# Remodeling a nanobody interface on a Nocardia PaaI family thioesterase

## The binding site and the starting design

The target was a PaaI family thioesterase from Nocardia, and the sequence used may cover only one domain of it. The site posed a mixed chemical problem. Positively charged arginines lay among apolar and aromatic side chains on a strand surface, bordered by loops that exposed polar backbone. A binder therefore had to satisfy charge and hydrogen bonding without giving up apolar contact. The binder was a nanobody, numbered sequentially along the chain shown.

The structures and the binding outcomes described here all came from a structure prediction model; none was measured in an experiment.

Target sequence: METVDEQQERRRRWFREHWERNVAFNAFAGLVIDQWDDMAVAMRLPYRKELSAHDGIFHGGVVAAVIDTCASGAVMAGHDFVKGSRLTTISLSVQYFSVAPGEDLRAVGTCLRRGRSVHFAEARIYGWESGKLVASGQVAVNIAGERPGLEPITATDSSAGSRFR

Starting nanobody sequence: QVQLQESGGGLVQPGGSLRLSCSASGSTSNIDIIGWYRQALGKQRELVANILLGFSIKYIDSVKGRFTISRDNAKNMVYLQMNSLKPEDTAVYFCNAKAVIFGGRVKQYDYWGQGTQVTVSS

Backbone model:
């Protein structure tokens, strides 16, 4: 029987794979996760013409989507899964500062505040080569209930007994 | 108002190693990105490696597996360990720091060191 800490770590690894491979937009866009832990989430978005507005500039809506998924990922990467596992975005704000034509993008998200069910995070977007600050934004997310296919965290100590008692 | 000072450059044979150091002083708390660029004779300056927000590390493909960037936050030092050096690594290496200042306007500042020469020749 897994300890509570082992159950938490297994879910953090599961969500890293889920974010990269099973969130349909993230997989379609080719997002690559470079870091996934309680300090930060870091992602790379390879440049593709299909994601651009024009002249090598990513569409503003794509940048907003990366902020959403990177910041909400930062909430999930350090989340206490006793509080649930089903995340929804409540709000998103984005500020655009500059463009990085022809560059991949580099995103870093950090959790700002953890609540009972509502959590807050931010992400900053940089040009991959130049390091130019392209945009930043904040999200509020709700995490409650359980995702289909995941069981709730159990507090039963495996050394003390069976969860079937 | 960040000052950067590089050291550790020099002449080395192919296959050799060097360790570059970058000392940061001044208003270092606002640094988002710190790392290394290089400029070979007759070429444009190019990124080698950087550390974003103290967590995310990026290398260009030509140095992956050979170069390692690291950081000592207590000493405000950034290092570039260069192993298996090749003649094409010959360049002036520059430390770079990017800092973001928030106020009435958001502005990102670039700070550069003076550069240190690395020469790889037999």
């Amino acid at each position: 029987m897994e300890t509570v800490d082992e159950q938490q770590e297994r879910r953090r690894r599961w969500f890293r794979e889920h974010w990269e491979r099973n969130v349909a937009f993230n997989a379609f866009a080719g997002l690559v996760i470079d870091q996934w832990d309680d300090m930060a989430v870091a992602m790379r978005l390879p440049y593709r013409k299909e994601l651009s507005a024009h002249d090598g500039i990513f569409h503003g809506g794509v940048v907003a989507a990366v902020i959403d998924t990177c910041a909400s990922g930062a909430v999930m990467a350090g989340h206490d899964f006793v509080k649930g596992s089903r995340l929804t975005t409540i709000s998103l704000s984005v500020q655009y500062f500059s463009v990085a034509p022809g560059e991949d993008l580099r995103a870093v998200g950090t959790c700002l505040r953890r609540g009972r069910s509502v959590h807050f995070a931010e992400a900053r977007i940089y040009g991959w080569e130049s390091g130019k600050l392209v945009a930043s934004g904040q999200v509020a997310v709700n995490i409650a209930g359980e995702r289909p296919g995941l069981e709730p965290i159990t507090a039963t100590d495996s050394s003390a007994g069976s969860r079937f008692r | 108002q960040v000052q950067l000072q590089e050291s550790g450059g020099g002449l080395v044979q192919p296959g050799g190693s060097l360790r570059l150091s970058c000392s940061a002083s001044g208003s270092t708390s606002n640094i988002d990105i710190i790392g290394w660029y290089r400029q070979a004779l007759g070429k444009q300056r190019e990124l080698v490696a950087n550390i974003l927000l103290g967590f995310s590390i990026k290398y260009i493909d030509s140095v992956k597996g050979r170069f390692t960037i690291s950081r000592d936050n207590a000493k405000n030092m950034v290092y570039l360990q260069m192993n298996s050096l090749k003649p094409e690594d010959t360049a002036v290496y520059f430390c770079n720091a990017k800092a973001v200042i928030f106020g009435g306007r958001v502005k990102q500042y670039d700070y550069w060191g003076q550069g240190t020469q690395v020469t790889v020749s037999s």

In the starting model, CDR1 and CDR2 of the binder covered target residues Arg106, Val108, Arg124 and Tyr126, while CDR3 reached Phe97 and the loop from Ser130 to Leu133. This design was the first reference. Each mutant was compared with the reference current at the time.

## CDR1 and CDR2 over Arg106, Arg124 and Tyr126

The first mutation was L52S, in CDR2. Binder Leu52 had rested against target Arg106, Val108 and Tyr126. For binding to the target, L52S was predicted to be severely harmful, and the reference stayed as it was. The model gave no reliable placement for the mutant, so no new contacts could be read. Serine is smaller and more polar than leucine, and probably could not replace its apolar contact.

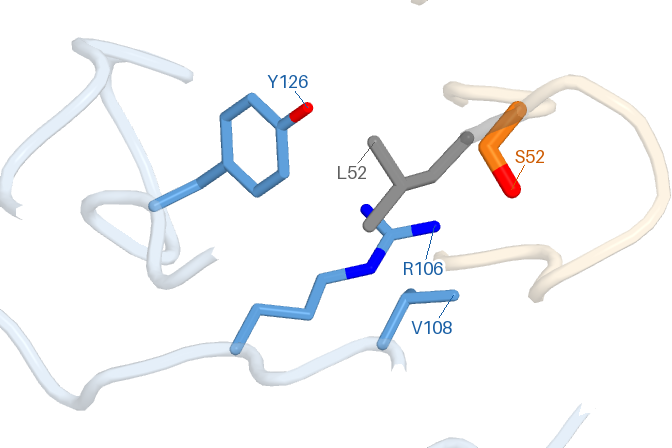
Close-up of L52S laid onto the earlier design's pose, with the old side chain in gray, the new one in orange and target residues Arg106, Val108 and Tyr126 in blue. Here and below, any dashes link polar atoms that lie close in one sampled model; only those that persist from model to model count as bonds in the text.

The next mutant carried D32S, in CDR1. Binder Asp32 had formed a salt bridge with target Arg124 and a hydrogen bond to Tyr126. The D32S mutant's grip on the target was predicted to be far looser than before, so the mutation was not kept. Its position on the target could not be modelled with confidence. The likely reason is charge: serine is neutral and cannot form a salt bridge with Arg124.

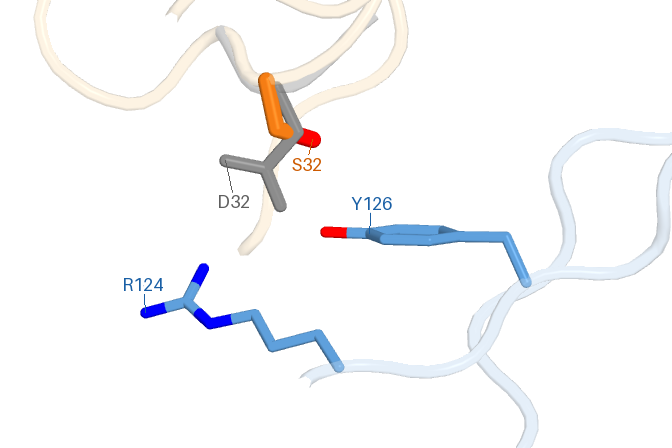
Close-up of D32S laid onto the earlier design's pose, with target residues Arg124 and Tyr126.

N50L changed a CDR2 residue whose side chain had hydrogen-bonded to target Arg106. Predicted affinity after N50L stood far below that of the reference, which was retained. No dependable pose emerged. Leucine has no polar group in its side chain, so the loss of the hydrogen bond to Arg106 probably contributed.

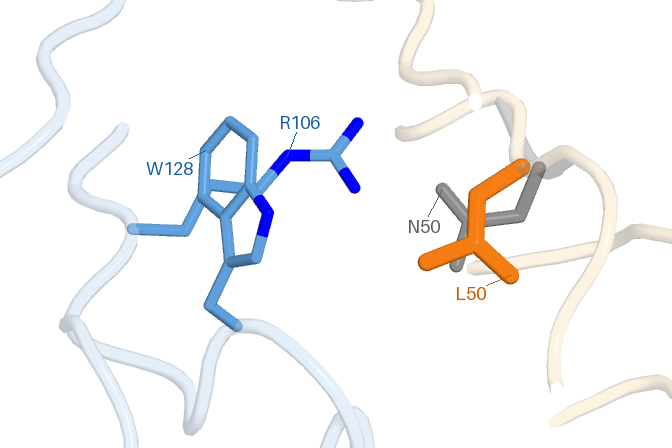
Close-up of N50L laid onto the earlier design's pose, with target residues Arg106 and Trp128.

L52Y returned to binder position 52, where leucine still touched target Arg106, Val108 and Tyr126. The mutation likely disfavored complex formation, and by a wide margin in the prediction. Leu52 was kept. The model again failed to settle on a trustworthy arrangement. Tyrosine is bulkier than leucine and carries a hydroxyl group, and either feature may have suited this contact poorly.

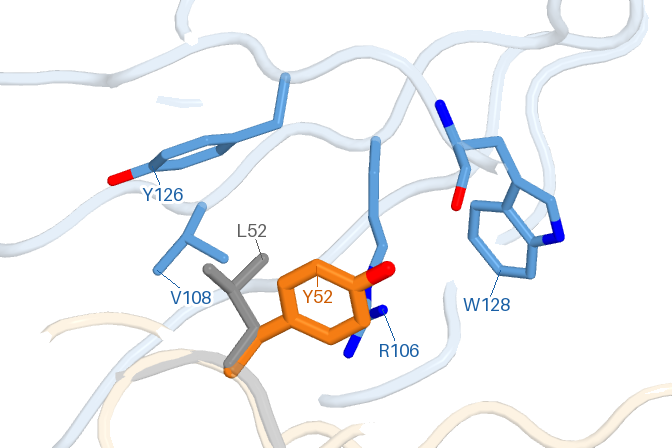
Close-up of L52Y laid onto the earlier design's pose, with target residues Arg106, Val108, Tyr126 and Trp128.

I33V shortened a CDR1 side chain that had lain against target Tyr126 and Gly131. In this model, I33V appeared to leave the binder much worse at binding the target, and the reference did not change. The mutant's interface could not be assigned with confidence. Valine is slightly smaller than isoleucine but equally apolar, so the contacts alone do not explain so large a predicted drop.

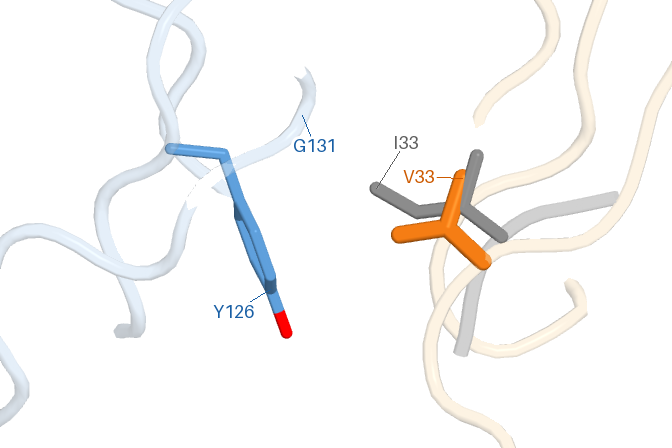
Close-up of I33V, with target residues Tyr126 and Gly131.

## CDR3 position 99 and the Arg106 to Glu129 edge

A99V enlarged a CDR3 residue that had made no steady contact with the target. Versus the reference, the A99V mutant was predicted to be about as good a binder, and it was not carried forward. Val99 also made no steady contact. Elsewhere, binder Leu53 gained a contact with target Arg124, with no clear effect on the ranking. A small apolar change away from the target would be expected to matter little.

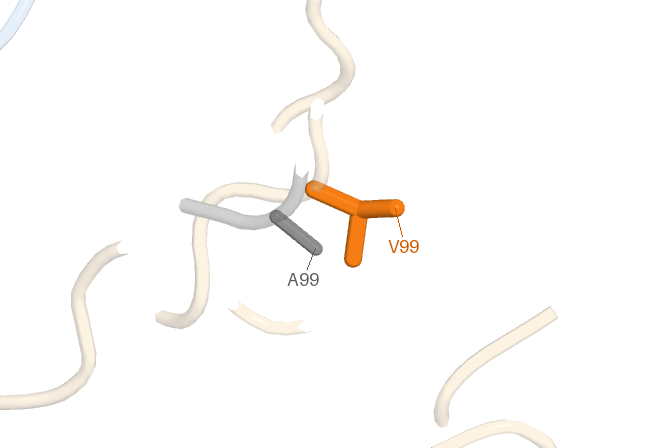
Close-up of A99V, with no target residue close enough to be drawn.

K58R altered a CDR2 residue that had touched target Arg106 and Trp128, hydrogen-bonded to the backbone of Trp128 and formed a salt bridge with Glu129. For binding to the target, K58R was predicted to be largely inconsequential, and Lys58 remained in the reference. Arg58 kept all of these contacts, while binder Leu53 moved from Val108 to Arg124. The retained positive charge probably accounts for the similar result.

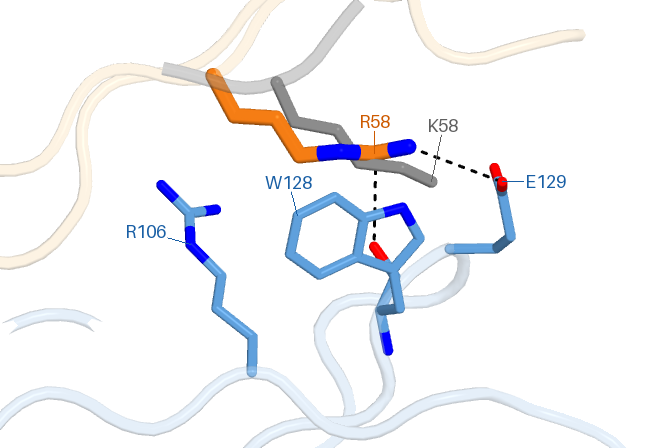
Close-up of K58R, with target residues Arg106, Trp128 and Glu129.

L52R placed a charged side chain where binder Leu52 had met target Arg106, Val108 and Tyr126. The mutant's grip on the target was predicted to be far looser than before, and the reference was left unaltered. No pose could be trusted. The added positive charge would probably have been unwelcome beside Arg106.

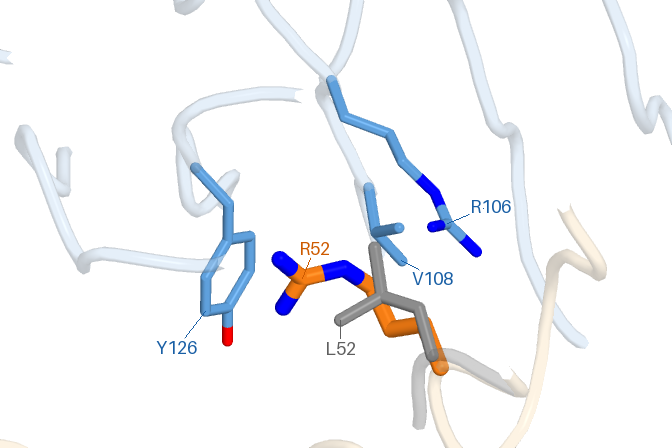
Close-up of L52R laid onto the earlier design's pose, with target residues Arg106, Val108 and Tyr126.

## CDR3 beside Phe97 and Arg124

V106S affected a CDR3 residue that had pressed against target Phe97. Predicted affinity after V106S stood far below that of the reference, so Val106 was retained. The model offered no firm placement of the mutant. Serine is more polar than valine and probably made a poorer partner for the aromatic Phe97.

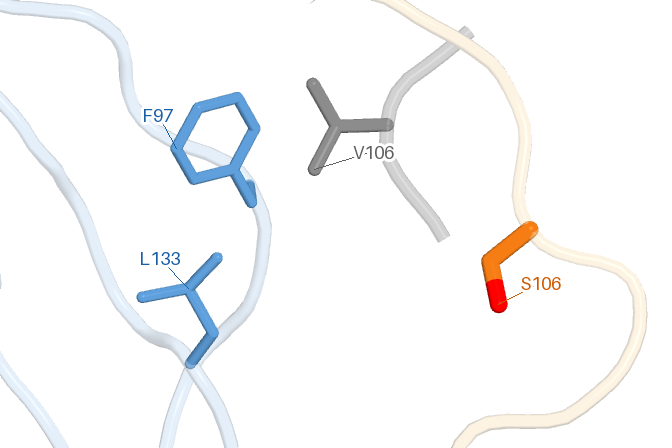
Close-up of V106S laid onto the earlier design's pose, with target residues Phe97 and Leu133.

F102W replaced one aromatic CDR3 residue with another. Binder Phe102 had touched target Arg124. In the prediction, F102W likely favored complex formation, a plain improvement, and this mutant became the new reference. Trp102 contacted Phe97 and Leu133 as well as Arg124, while Leu53 exchanged Val108 for Arg124. The larger aromatic surface of tryptophan probably helped.

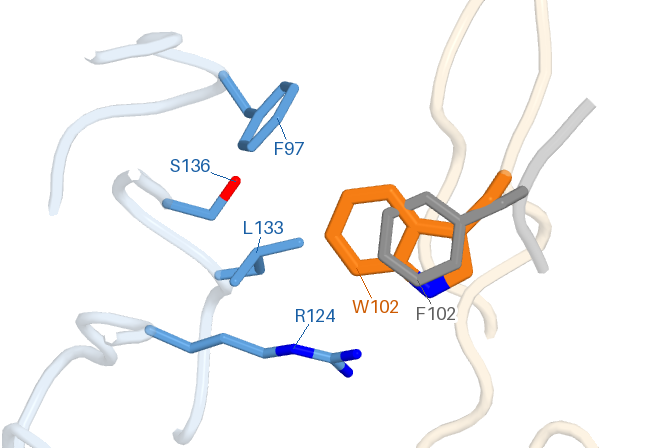
Close-up of F102W, with target residues Phe97, Arg124, Leu133 and Ser136.

## CDR2 polar contacts with Arg106

N50E was built on the F102W reference, in which binder Asn50 hydrogen-bonded to target Arg106. In this model, N50E appeared to leave the binder worse at binding the target, and Asn50 was kept. Glu50 did form a salt bridge with Arg106. The contacts therefore do not explain the decline; a favorable charge pairing was evidently not enough in the prediction.

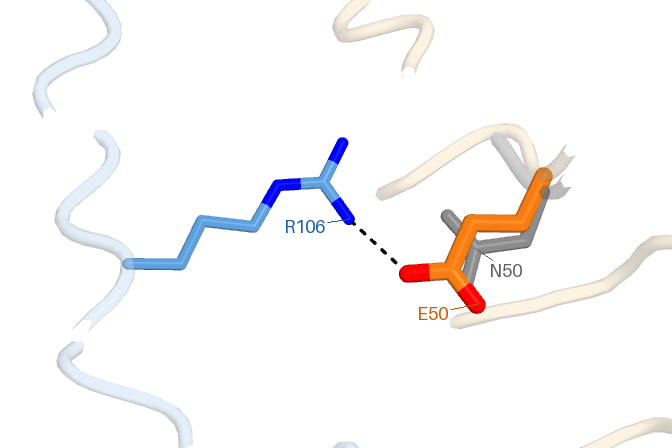
Close-up of N50E, with target residue Arg106.

S56G removed a side chain that had hydrogen-bonded to target Arg106; the backbone of binder Ser56 had bonded to the same residue. Versus the reference, the S56G mutant was probably much the weaker binder by prediction, and it was set aside. No confident interface was obtained. Glycine has no side chain to supply the lost hydrogen bond, which may be part of the reason.

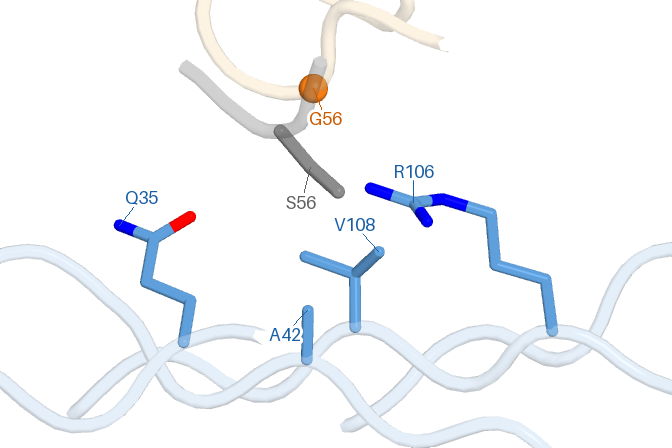
Close-up of S56G, with target residues Gln35, Ala42, Arg106 and Val108.

## CDR3 against the Ser130 to Gly131 loop

K98S shortened a CDR3 side chain that, in the current reference, had lain against target Gly131. For binding to the target, K98S was predicted to be severely harmful, and Lys98 stayed in place. The mutant could not be positioned reliably. Serine is much shorter than lysine and probably could not maintain the same contact.

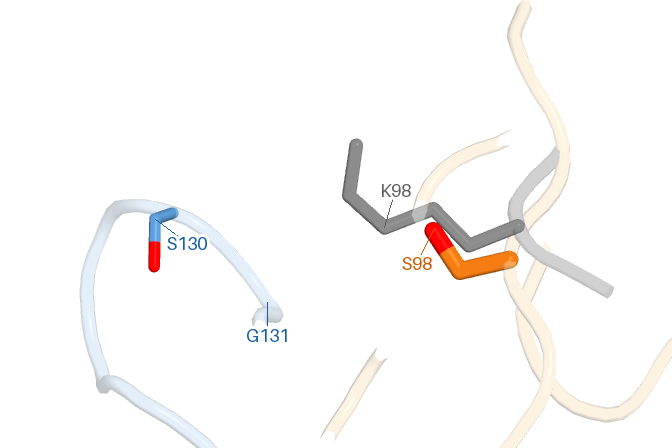
Close-up of K98S laid onto the earlier design's pose, with target residues Ser130 and Gly131.

## CDR2 from Ala40 to Trp128

F55I replaced an aromatic residue that had touched target Met39, Ala40, Val108 and Thr110. The mutant's grip on the target was predicted to be tighter than before, and F55I joined F102W in the reference. Ile55 touched only Ala40 through its side chain, but its backbone hydrogen-bonded to Gln35. The backbone of binder Leu47 also gained a hydrogen bond to Glu129. These polar contacts may have offset the lost apolar ones, although the balance is uncertain.

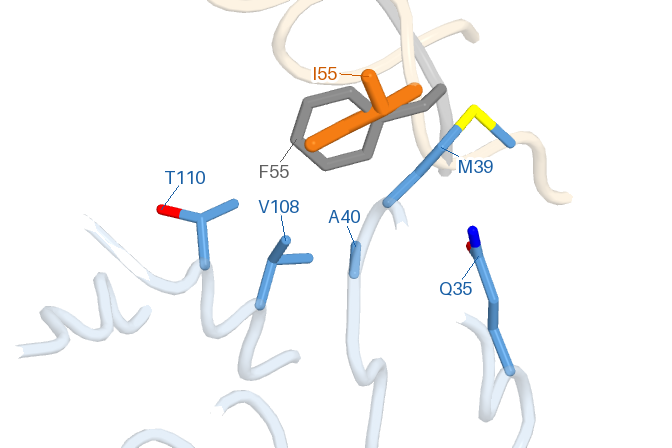
Close-up of F55I, with target residues Gln35, Met39, Ala40, Val108 and Thr110.

S56G was then made on this updated background. Binder Ser56 had hydrogen-bonded to target Arg106 through both side chain and backbone, and had also touched Val108. Predicted affinity after S56G stood far below that of the reference, which was unchanged. Gly56 kept only the backbone hydrogen bond to Arg106, and Leu47 lost its bond to Glu129. The missing serine side chain probably contributed to the drop.

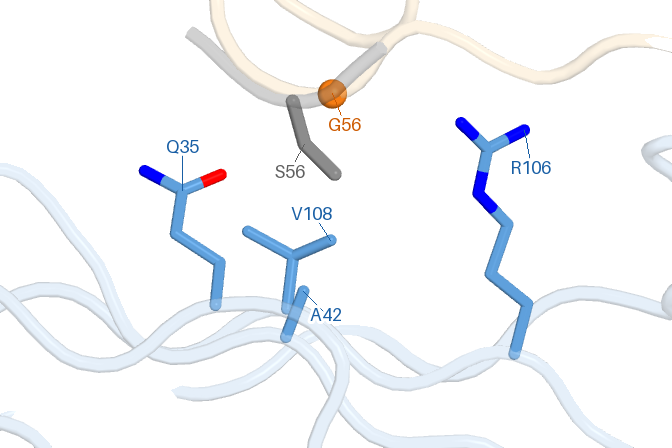
Close-up of S56G on the updated background, with target residues Gln35, Ala42, Arg106 and Val108.

K58L removed a positive charge that sat close to target Arg106. Binder Lys58 had also touched Arg106 and Trp128 and hydrogen-bonded to the backbone of Trp128. By prediction, K58L likely favored complex formation, a plain gain, and the mutant became the reference. Leu58 still touched Arg106 and Trp128, while Asp32 gained a salt bridge with Arg124 and lost its packing against Tyr126. Relief of the like-charge clash with Arg106 is a plausible reason.

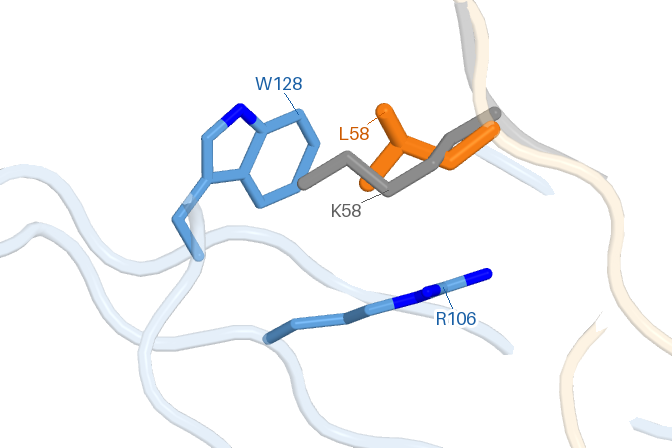
Close-up of K58L, with target residues Arg106 and Trp128.

## The best design

The best design overall was this last mutant, which combined F102W, F55I and K58L. It was predicted to bind far better than the starting nanobody, with a confidently modelled interface.

Final nanobody sequence: QVQLQESGGGLVQPGGSLRLSCSASGSTSNIDIIGWYRQALGKQRELVANILLGISILYIDSVKGRFTISRDNAKNMVYLQMNSLKPEDTAVYFCNAKAVIWGGRVKQYDYWGQGTQVTVSS

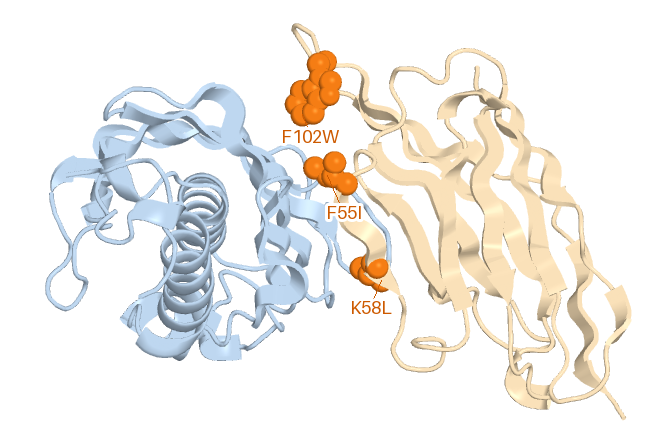
The whole final complex, with the target in pale blue, the binder in pale orange and the side chains that differ from the start as orange spheres.

## What this target wants from a binder

The predictions favored a binder that met the target's arginines with selected polar groups and covered the surface between them with apolar ones. At binder position 32, aspartate was favored over serine, consistent with its salt bridge to target Arg124. Around Arg106, asparagine at position 50 was favored over both leucine and glutamate, so neither an apolar side chain nor a negative charge was an adequate substitute. Serine at position 56 was favored over glycine on both backgrounds tested.

Apolar positions were selective. Leucine at position 52 outperformed serine, tyrosine and arginine, which argues for an uncharged, apolar side chain of moderate size. Isoleucine was favored over valine at position 33, for reasons the contacts left unclear, and over phenylalanine at position 55. At position 58, arginine merely matched lysine, whereas leucine improved on it in a later background; the predictions thus favored avoiding positive charge beside Arg106.

In CDR3, the predictions favored a broad aromatic residue at position 102, an apolar one at position 106 against Phe97, and a long side chain such as lysine at position 98 near Gly131. Val100 and Gln108 also contacted the loop around Leu133 in the final model, but neither was mutated, so their importance remains untested.